A tryptophan stood out on a helical face of the target, a two-component response regulator from Methanoregulaceae (possibly just one domain of it). Beside it lay aliphatic side chains, flanked by acidic and basic ones. All the structures and outcomes here were computed, so they remain unverified predictions.

Target sequence: MSSARILIVEDDDVIASLLEWRVKKLGYEVCGKAANGPDALDLVQNEEPSLVLLDIGLPGTLDGIETARRIRKISKASVVFVTGYSQGEIIDRAKTTYPDGFILKPFGDDDLRVGIELALH

Starting minibinder, 91 residues: SAELEALIRRYGVEVGANWNLKGNLVVFVAAKSSRYSRDEIKRIARRIARVVAAENGVDYDDSRINVYLFDADDEFTVVVKIRSPDDPDDQ

Folding the sequences together gives this model.
């Protein structure tokens, strides 16, 4: 048995580091971290993750929602959004990418466990 | 190390560390929020971070650290970010 390989896409370096630690505690491998959409797409191609934890609010010309659309074109990886948004327009836009789940900030270990497990199965 | 293991056992905390994309050493210390106040767990985390940094060959003064506290699921998690000399400022 090998653990699922998870890519973390988050521009806040403290949040990204915390996610990595918690994901590893749950028994998953972190195959990479990216702080923007373009780097995330490169890592999806090169590392072939099983699941991408993706912040909706990425900086730059590719926000998280557009990044998710592009990941769908090049990979079968599950996509789970990590977001501080709980309602309305942002969530409706994110749904158009047919994500495998949402995890709201702030999150604990149980939120991550359930979100990742549901998305992988 | 024996010193780190002794601190973990003494305080009953969970400890981890990783290197972030900017080359900073990041130390995590977690405990039930019923066991320690916010100030107590931050103090414990700073002490543990000194040991973890030493084990990784990292020396620093207080101007190069940032301390963050996260409170979720009845647990405090303190993140001690030790900035690399090449990372001039977090903010």
């Amino acid at each position: 048995m090998s653990s699922a390989r998870i890519l973390i896409v988050e521009d806040d370096d403290v949040i990204a580091s915390l996610l990595e630690w918690r994901v590893k505690k749950l028994g998953y491998e972190v195959c990479g971290k990216a702080a923007n959409g373009p780097d995330a797409l490169d890592l999806v191609q090169n590392e072939e993750p099983s699941l991408v934890l993706l912040d909706i609010g990425l900086p730059g010309t590719l926000d998280g929602i557009e990044t998710a659309r592009r990941i769908r074109k090049i990979s079968k990886a599950s996509v789970v959004f990590v977001t501080g948004y709980s309602q309305g327009e942002i969530i409706d836009r994110a749904k158009t990418t047919y994500p495998d789940g949402f995890i709201l900030k702030p999150f604990g270990d149980d939120d991550l466990r359930v979100g990742i497990e549901l998305a992988l199965h | 190390s024996a010193e780190l293991e002794a601190l973990i056992r003494r305080y009953g905390v969970e400890v981890g560390a990783n290197w972030n994309l900017k080359g900073n050493l990041v130390v995590f210390v977690a405990a039930k929020s019923s066991r320690y106040s916010r100030d107590e767990i931050k103090r414990i985390a700073r002490r543990i971070a000194r040991v973890v940094a030493a084990e990784n060959g990292v020396d620093y003064d207080d101007s190069r650290i940032n301390v963050y506290l996260f409170d979720a699921d009845d647990e405090f998690t303190v993140v001690v970010k030790i900035r690399s000399p090449d990372d001039p400022d977090d903010q």

The binder laid its strands across the target's helix, with F28 against target S17, L18 and W21, and F70 against target V14, I15 and L18. Each trial was made from the best design so far, called the reference.

Trial 1 made the changes D71→P and D73→N, and this variant, modelled with the target, was seemingly a stronger binder. Binder D73, in the loop after strand 3, had rested on target G108, close to the like charges of D110 and D111. Asparagine only grazed G108 and D111, but carried no charge. At position 71 in strand 3, proline brushed target P106, where aspartate had made no steady contact. Relief of repulsion was a plausible explanation, though the changes were not separated. The variant became the reference.

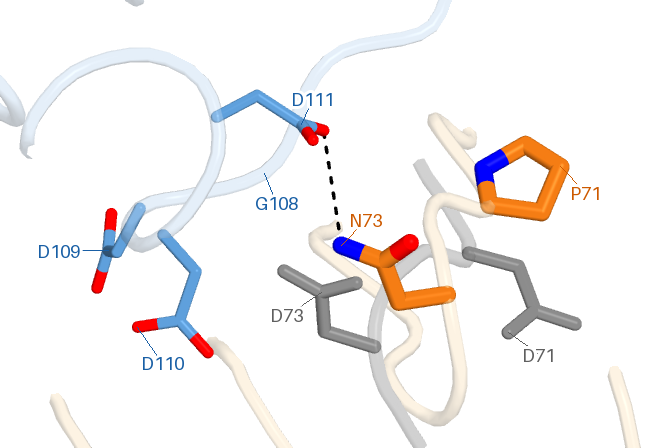
D73→N and D71→P near target G108, D109, D110 and D111, with old side chains gray, new ones orange and target residues blue. Dashes in these pictures mark polar contacts in a single prediction; the text goes by what most predictions agree on, which may be fewer bonds.

Trial 2 combined N20→R, F70→V and T77→L, which conferred diminished predicted binding. In strand 3, valine kept F70's contact with target L18 but lost V14 and I15. In strand 4, leucine traded T77's hydrogen bond to target R22 for packing against L18 and R22. In strand 1, arginine lost N20's faint contact with target D13 and S17. The pose shifted, bringing binder A30 onto target W21 and binder N73 onto P106 and F107, but breaking other contacts, including binder K81's salt bridge with target D13. The reference stood.

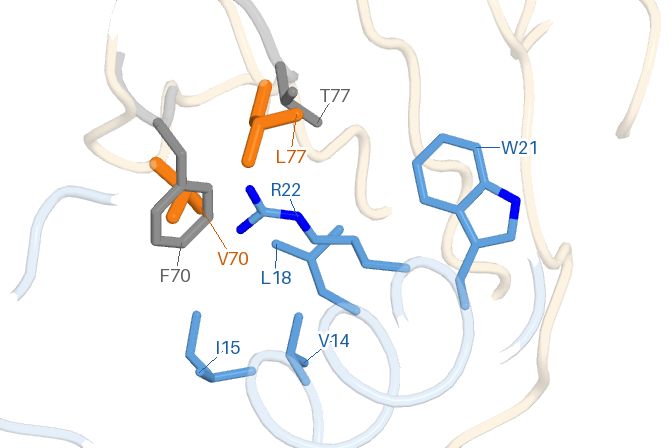
F70→V and T77→L with target V14, I15, L18, W21 and R22.

In trial 3, with D90→S, predicted recognition of the target was intact. Neither side chain made steady contact from this loop near the binder's C-terminus, so the charge there seemed to matter little. The change was not kept.

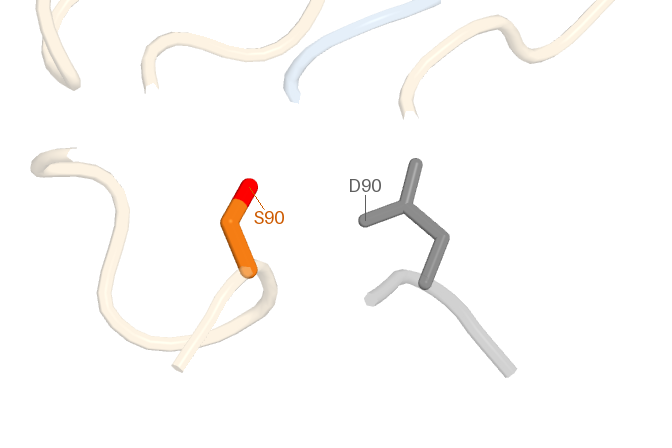
D90→S, with the old binder laid onto the new pose and no target residue close enough to draw.

The trial 4 variant, E14→D with F28→V and V79→A, was predicted to bind the target worse. All three side chains became smaller. In strand 1, aspartate kept binder E14's salt bridge to target K25 and its contact with W21, but no longer lay along K25. In strand 2, valine reached W21 but not S17 or L18, and in strand 4, alanine hardly met target V14. New contacts from binder N18 and N20 apparently could not repay the lost packing, and the variant was dropped.

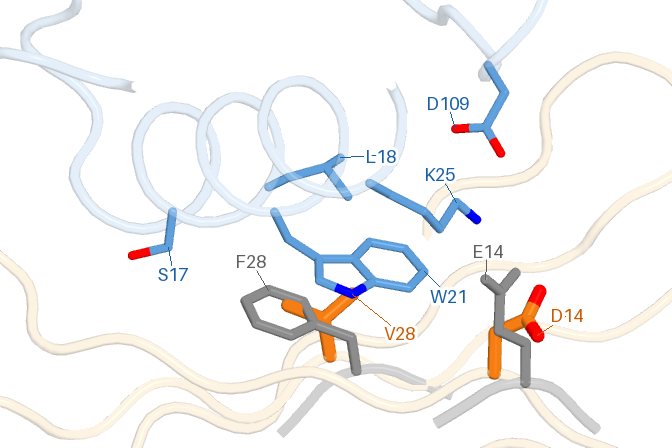
E14→D and F28→V with target S17, L18, W21, K25 and D109.

Trial 5 paired E14→A with F70→H, and the modelled variant was seemingly a much weaker binder. Alanine gave up the glutamate's hold on target W21 and K25, salt bridge included. Histidine, smaller and more polar than phenylalanine, met L18 alone and left target V14 and I15. Either loss could have been costly, and neither change was kept.

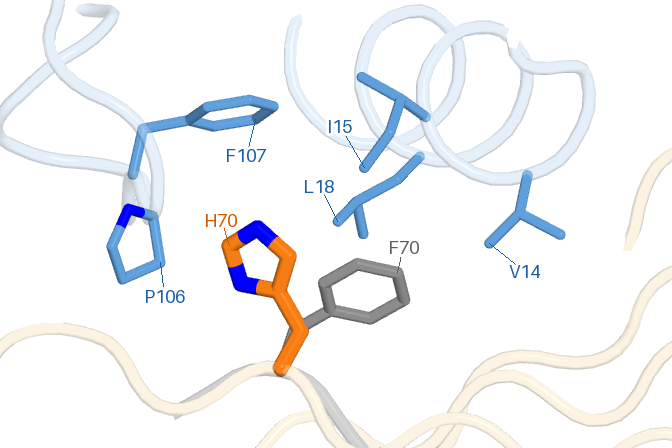
F70→H with target V14, I15, L18, P106 and F107.

Trial 6 made the single change A72→V, which improved predicted binding over the reference. Alanine, in strand 3, had only skimmed target F107 and G108. Valine settled against P106 and F107, and elsewhere binder N18 gained packing against target S17. The branched, nonpolar side chain likely filled space beside the proline and phenylalanine rings that a methyl group could not. This became the reference.

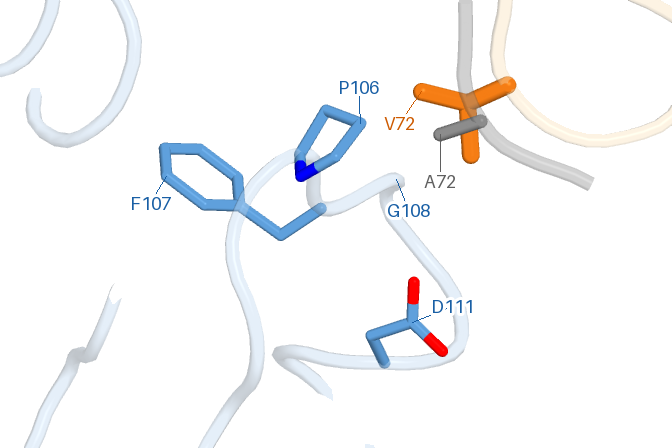
A72→V with target P106, F107, G108 and D111.

In trial 7, with E14→L, G16→A and F70→M, predicted recognition was far poorer. The binder could not be placed reliably, so there were no new contacts to read. Leucine removed the charge that had paired with target K25, and methionine replaced the ring covering target V14, I15 and L18. Alanine added bulk in strand 1, where glycine had just touched target W21. The cause could not be isolated, and the reference was retained.

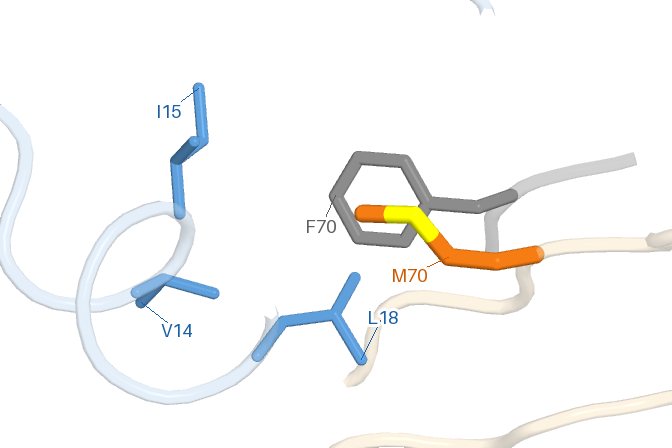
F70→M with target V14, I15 and L18.

The trial 8 variant, I65→V, was expected to bind about equally well. This strand 3 position had no lasting contact with the target before or after losing a methyl group. Isoleucine stayed.

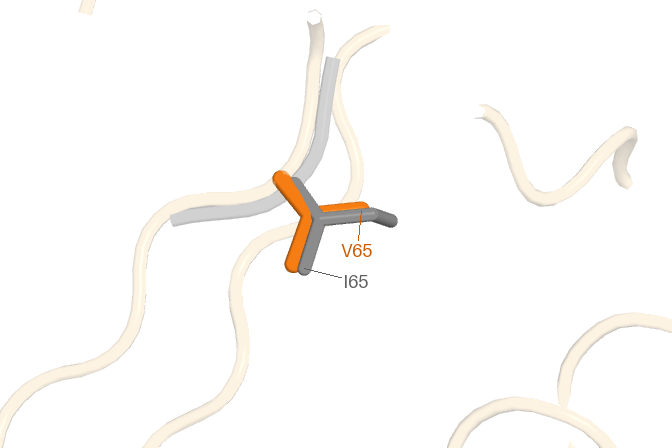
I65→V, with no target residue near enough to show.

Trial 9 introduced N20→D, F28→Y and K81→E, giving what was predicted to be a much weaker binder. No dependable pose emerged. Binder N20 had hydrogen-bonded to target D13, and K81, in strand 4, had formed a salt bridge with it, so acids in both places would be expected to repel it. Tyrosine also added a hydroxyl to the ring that had lain against target S17, L18 and W21. All three were discarded.

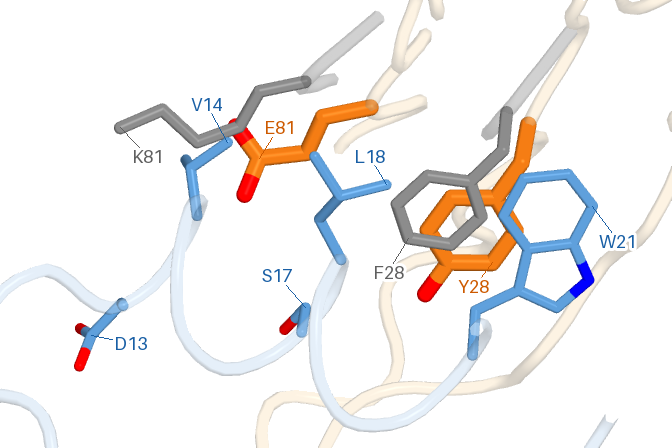
F28→Y and K81→E with target D13, V14, S17, L18 and W21.

In trial 10, G16→A, K22→V and V26→I together sharply diminished predicted binding. Again the placement was uncertain. In the reference, binder G16 had grazed target W21, loop residue K22 had grazed D13, and V26 in strand 2 had rested against S17. Larger side chains at 16 and 26 might have crowded the helix, but those modest contacts did not explain so large a fall. The reference was unchanged.

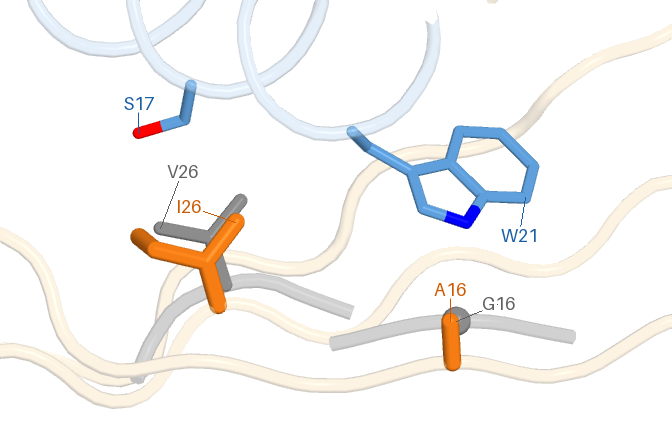
V26→I and G16→A with target S17 and W21.

In trial 11, with E14→D, N18→R and F28→M, modelled recognition was much poorer. Arginine in strand 1 gained a salt bridge to target E20, but it came near the like charge of K24 and lacked N18's hydrogen bond to the backbone of target S17. Methionine kept W21 while losing S17 and L18, and aspartate again held the K25 salt bridge without the packing. Binder W19 also lost its backbone hydrogen bond to target K33. The new charge pair evidently did not compensate, and nothing was carried forward.

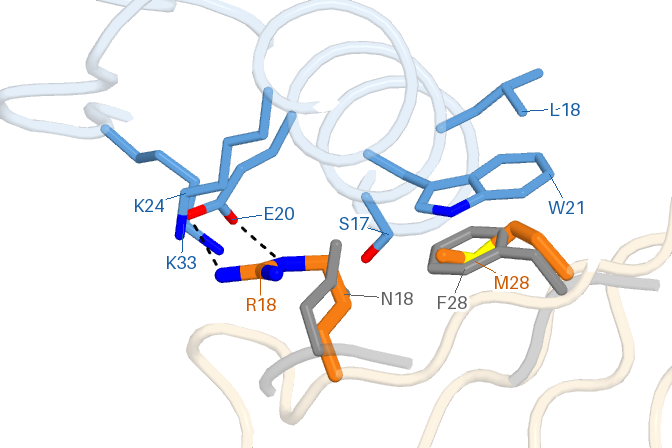
N18→R and F28→M with target S17, L18, E20, W21, K24 and K33.

The trial 12 variant, W19→R, was predicted to bind about as well as the reference. This strand 1 residue hydrogen-bonded to target K33 through the backbone, which arginine did just as tryptophan had. That likely explained why so different a side chain was tolerated. The reference kept its tryptophan.

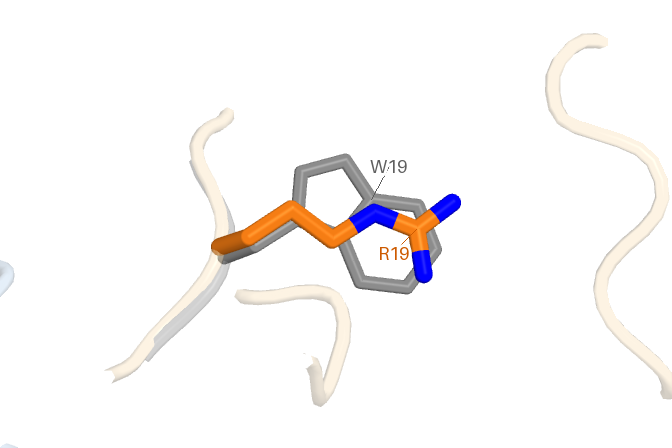
W19→R, with no target residue within drawing range.

Trial 13 combined V15→A, V72→S and V79→I, and the modelled variant appeared to be a far weaker binder. Serine exchanged V72's packing against target P106 and F107 for a hydrogen bond to the G108 backbone. Isoleucine at 79 reached target L18 as well as V14, while position 15 in strand 1 still only brushed W21. Binder E14 lost its packing against W21 and K25, and binder N18 its bond to the S17 backbone. The result fitted a nonpolar preference at 72 without isolating it. The variant was set aside.

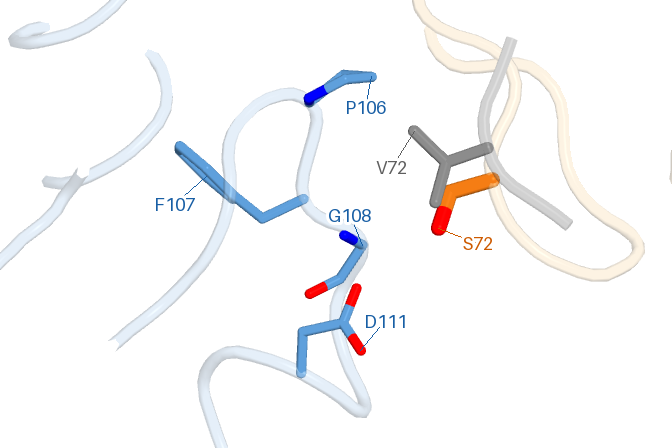
V72→S with target P106, F107, G108 and D111.

Trial 14 made F28→P, P71→A and E75→D, which lowered predicted binding relative to the reference. Proline kept only target W21 from F28's contacts, and, lacking a backbone NH, may also have disturbed strand 2. Alanine at 71 lost a light contact with target P106, as did aspartate at 75, in strand 4, with R22. Binder N18, N20 and A30 gained contacts, but E14 no longer lay along target K25. None of the changes was adopted.

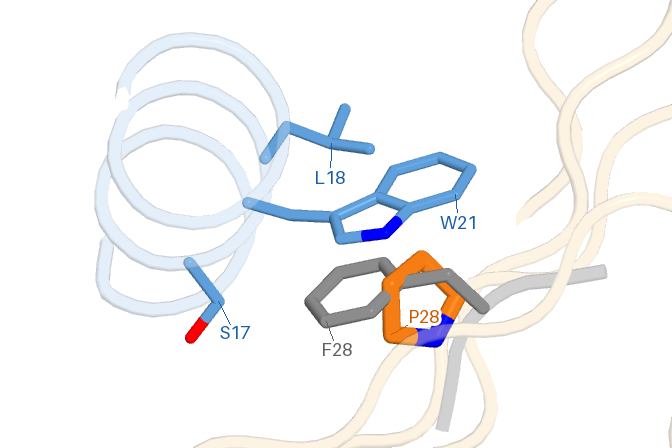
F28→P with target S17, L18 and W21.

In trial 15, with E14→P and K81→V, predicted recognition was far poorer. Proline made no steady contact with target W21 or K25, and valine replaced the salt bridge to D13 with a faint touch on target V14. Binder K22 took up the pairing with D13, but along strand 1, N18 lost its packing against target S17 and W19 its bond to K33. The proline may have distorted that strand. The reference held.

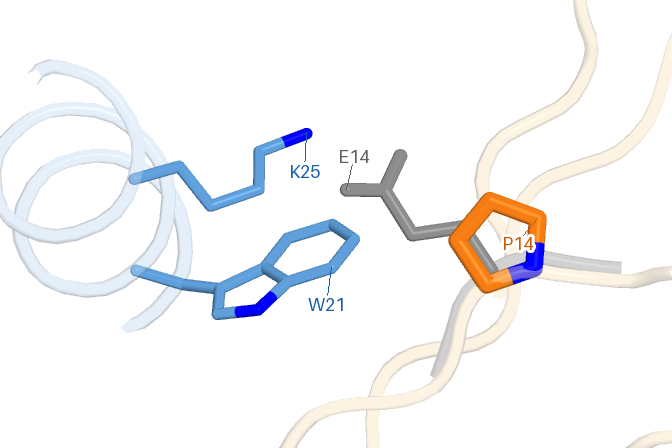
E14→P with target W21 and K25.

The trial 16 variant, E14→D with K22→V and F70→V, was computed to bind much worse. Aspartate once more kept W21 and the K25 salt bridge but lost the packing along K25. Valine at 22 lost a slight contact with target D13, and valine at 70 made no steady contact at all. Uncovering target V14, I15 and L18 plausibly contributed, though the changes shared the outcome. It was not taken further.

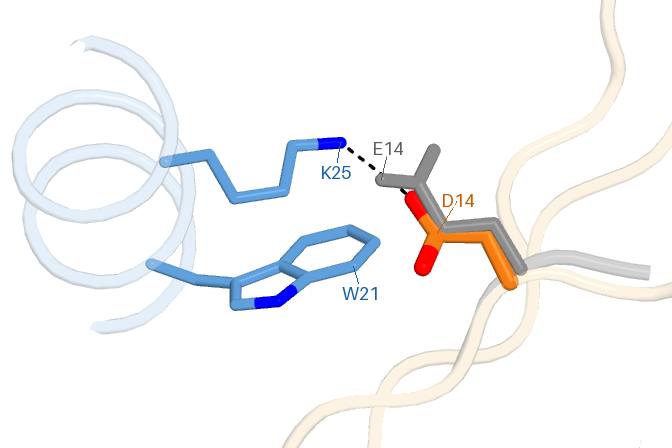
E14→D with target W21 and K25.

Trial 17 brought together A17→S, W19→R and P71→D, and the modelled variant was seemingly a stronger binder. Binder position 17, in strand 1, had no steady target contact either way. Arginine preserved the backbone bond to target K33, and the restored aspartate at 71 gave up proline's light touch on P106. Elsewhere, binder N73 gained a hydrogen bond to target D111. The changed residues' own contacts did not explain the gain, and W19→R alone had been neutral, so an indirect effect seemed possible. This became the reference.

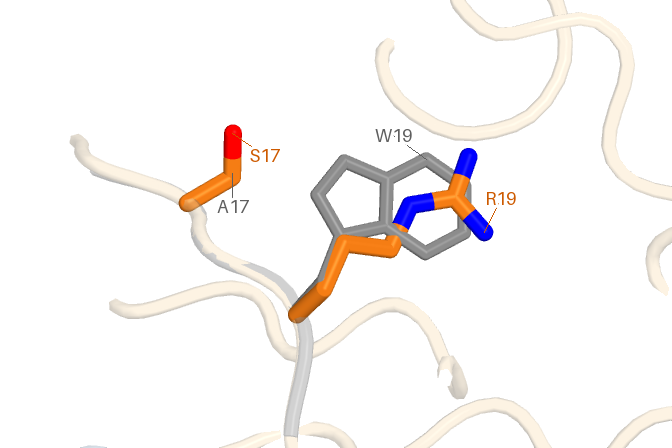
W19→R and A17→S, with no target residue close enough to appear.

In trial 18, F28→D and T77→Q greatly diminished predicted binding. The complex had no trustworthy arrangement. Aspartate put a charge where a nonpolar ring had met target L18 and W21, and glutamine lengthened the side chain that had hydrogen-bonded to target R22. Both were plausible liabilities, and neither was kept.

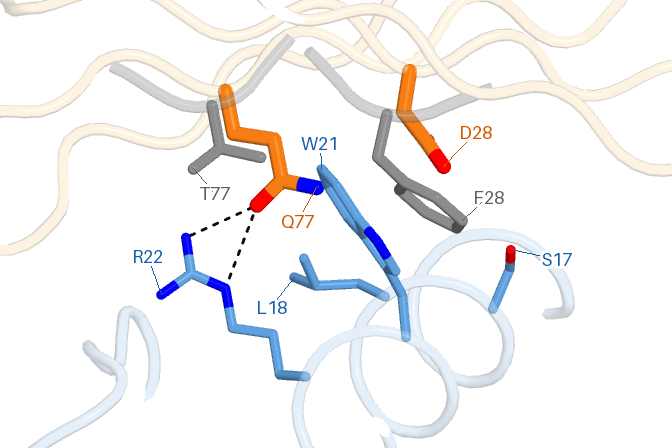
F28→D and T77→Q with target S17, L18, W21 and R22.

The best design overall came from trial 17. It differed from the start by A17→S, W19→R, A72→V and D73→N, had a confidently modelled interface, and was predicted to bind far better.

Final sequence: SAELEALIRRYGVEVGSNRNLKGNLVVFVAAKSSRYSRDEIKRIARRIARVVAAENGVDYDDSRINVYLFDVNDEFTVVVKIRSPDDPDDQ

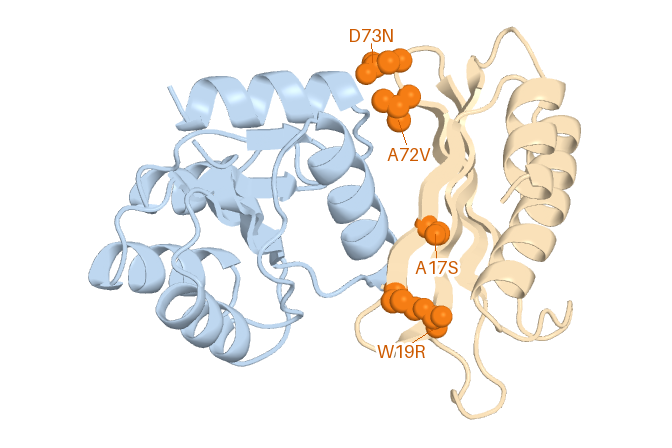
The whole final complex, with the target pale blue, the binder pale orange and side chains that differ from the start as orange spheres.

The predictions favored broad nonpolar cover of the target's helix: phenylalanine at binder position 28 over target S17, L18 and W21, and at 70 over V14, I15 and L18, supported by binder V26, Y68 and V79. They also favored glutamate at 14, long enough both to pair with target K25 and to lie along it. Every variant replacing F28, F70 or E14 fared worse in the predictions, although always with other changes present. The clearest single gain was valine at 72, against target P106 and F107.

Around this core, the favored design offered lysine at 81 and asparagine at 20 to target D13, asparagine at 18 to the S17 backbone, threonine at 77 to R22, and neutral asparagine at 73 to D111. Position 19 seemed to need only its backbone bond to target K33, and 65 and 90 tolerated the changes tried. The predictions argued against shrinking or charging the central rings, putting proline at 14 or 28, and pointing acidic side chains at target D13 or at D110 and D111.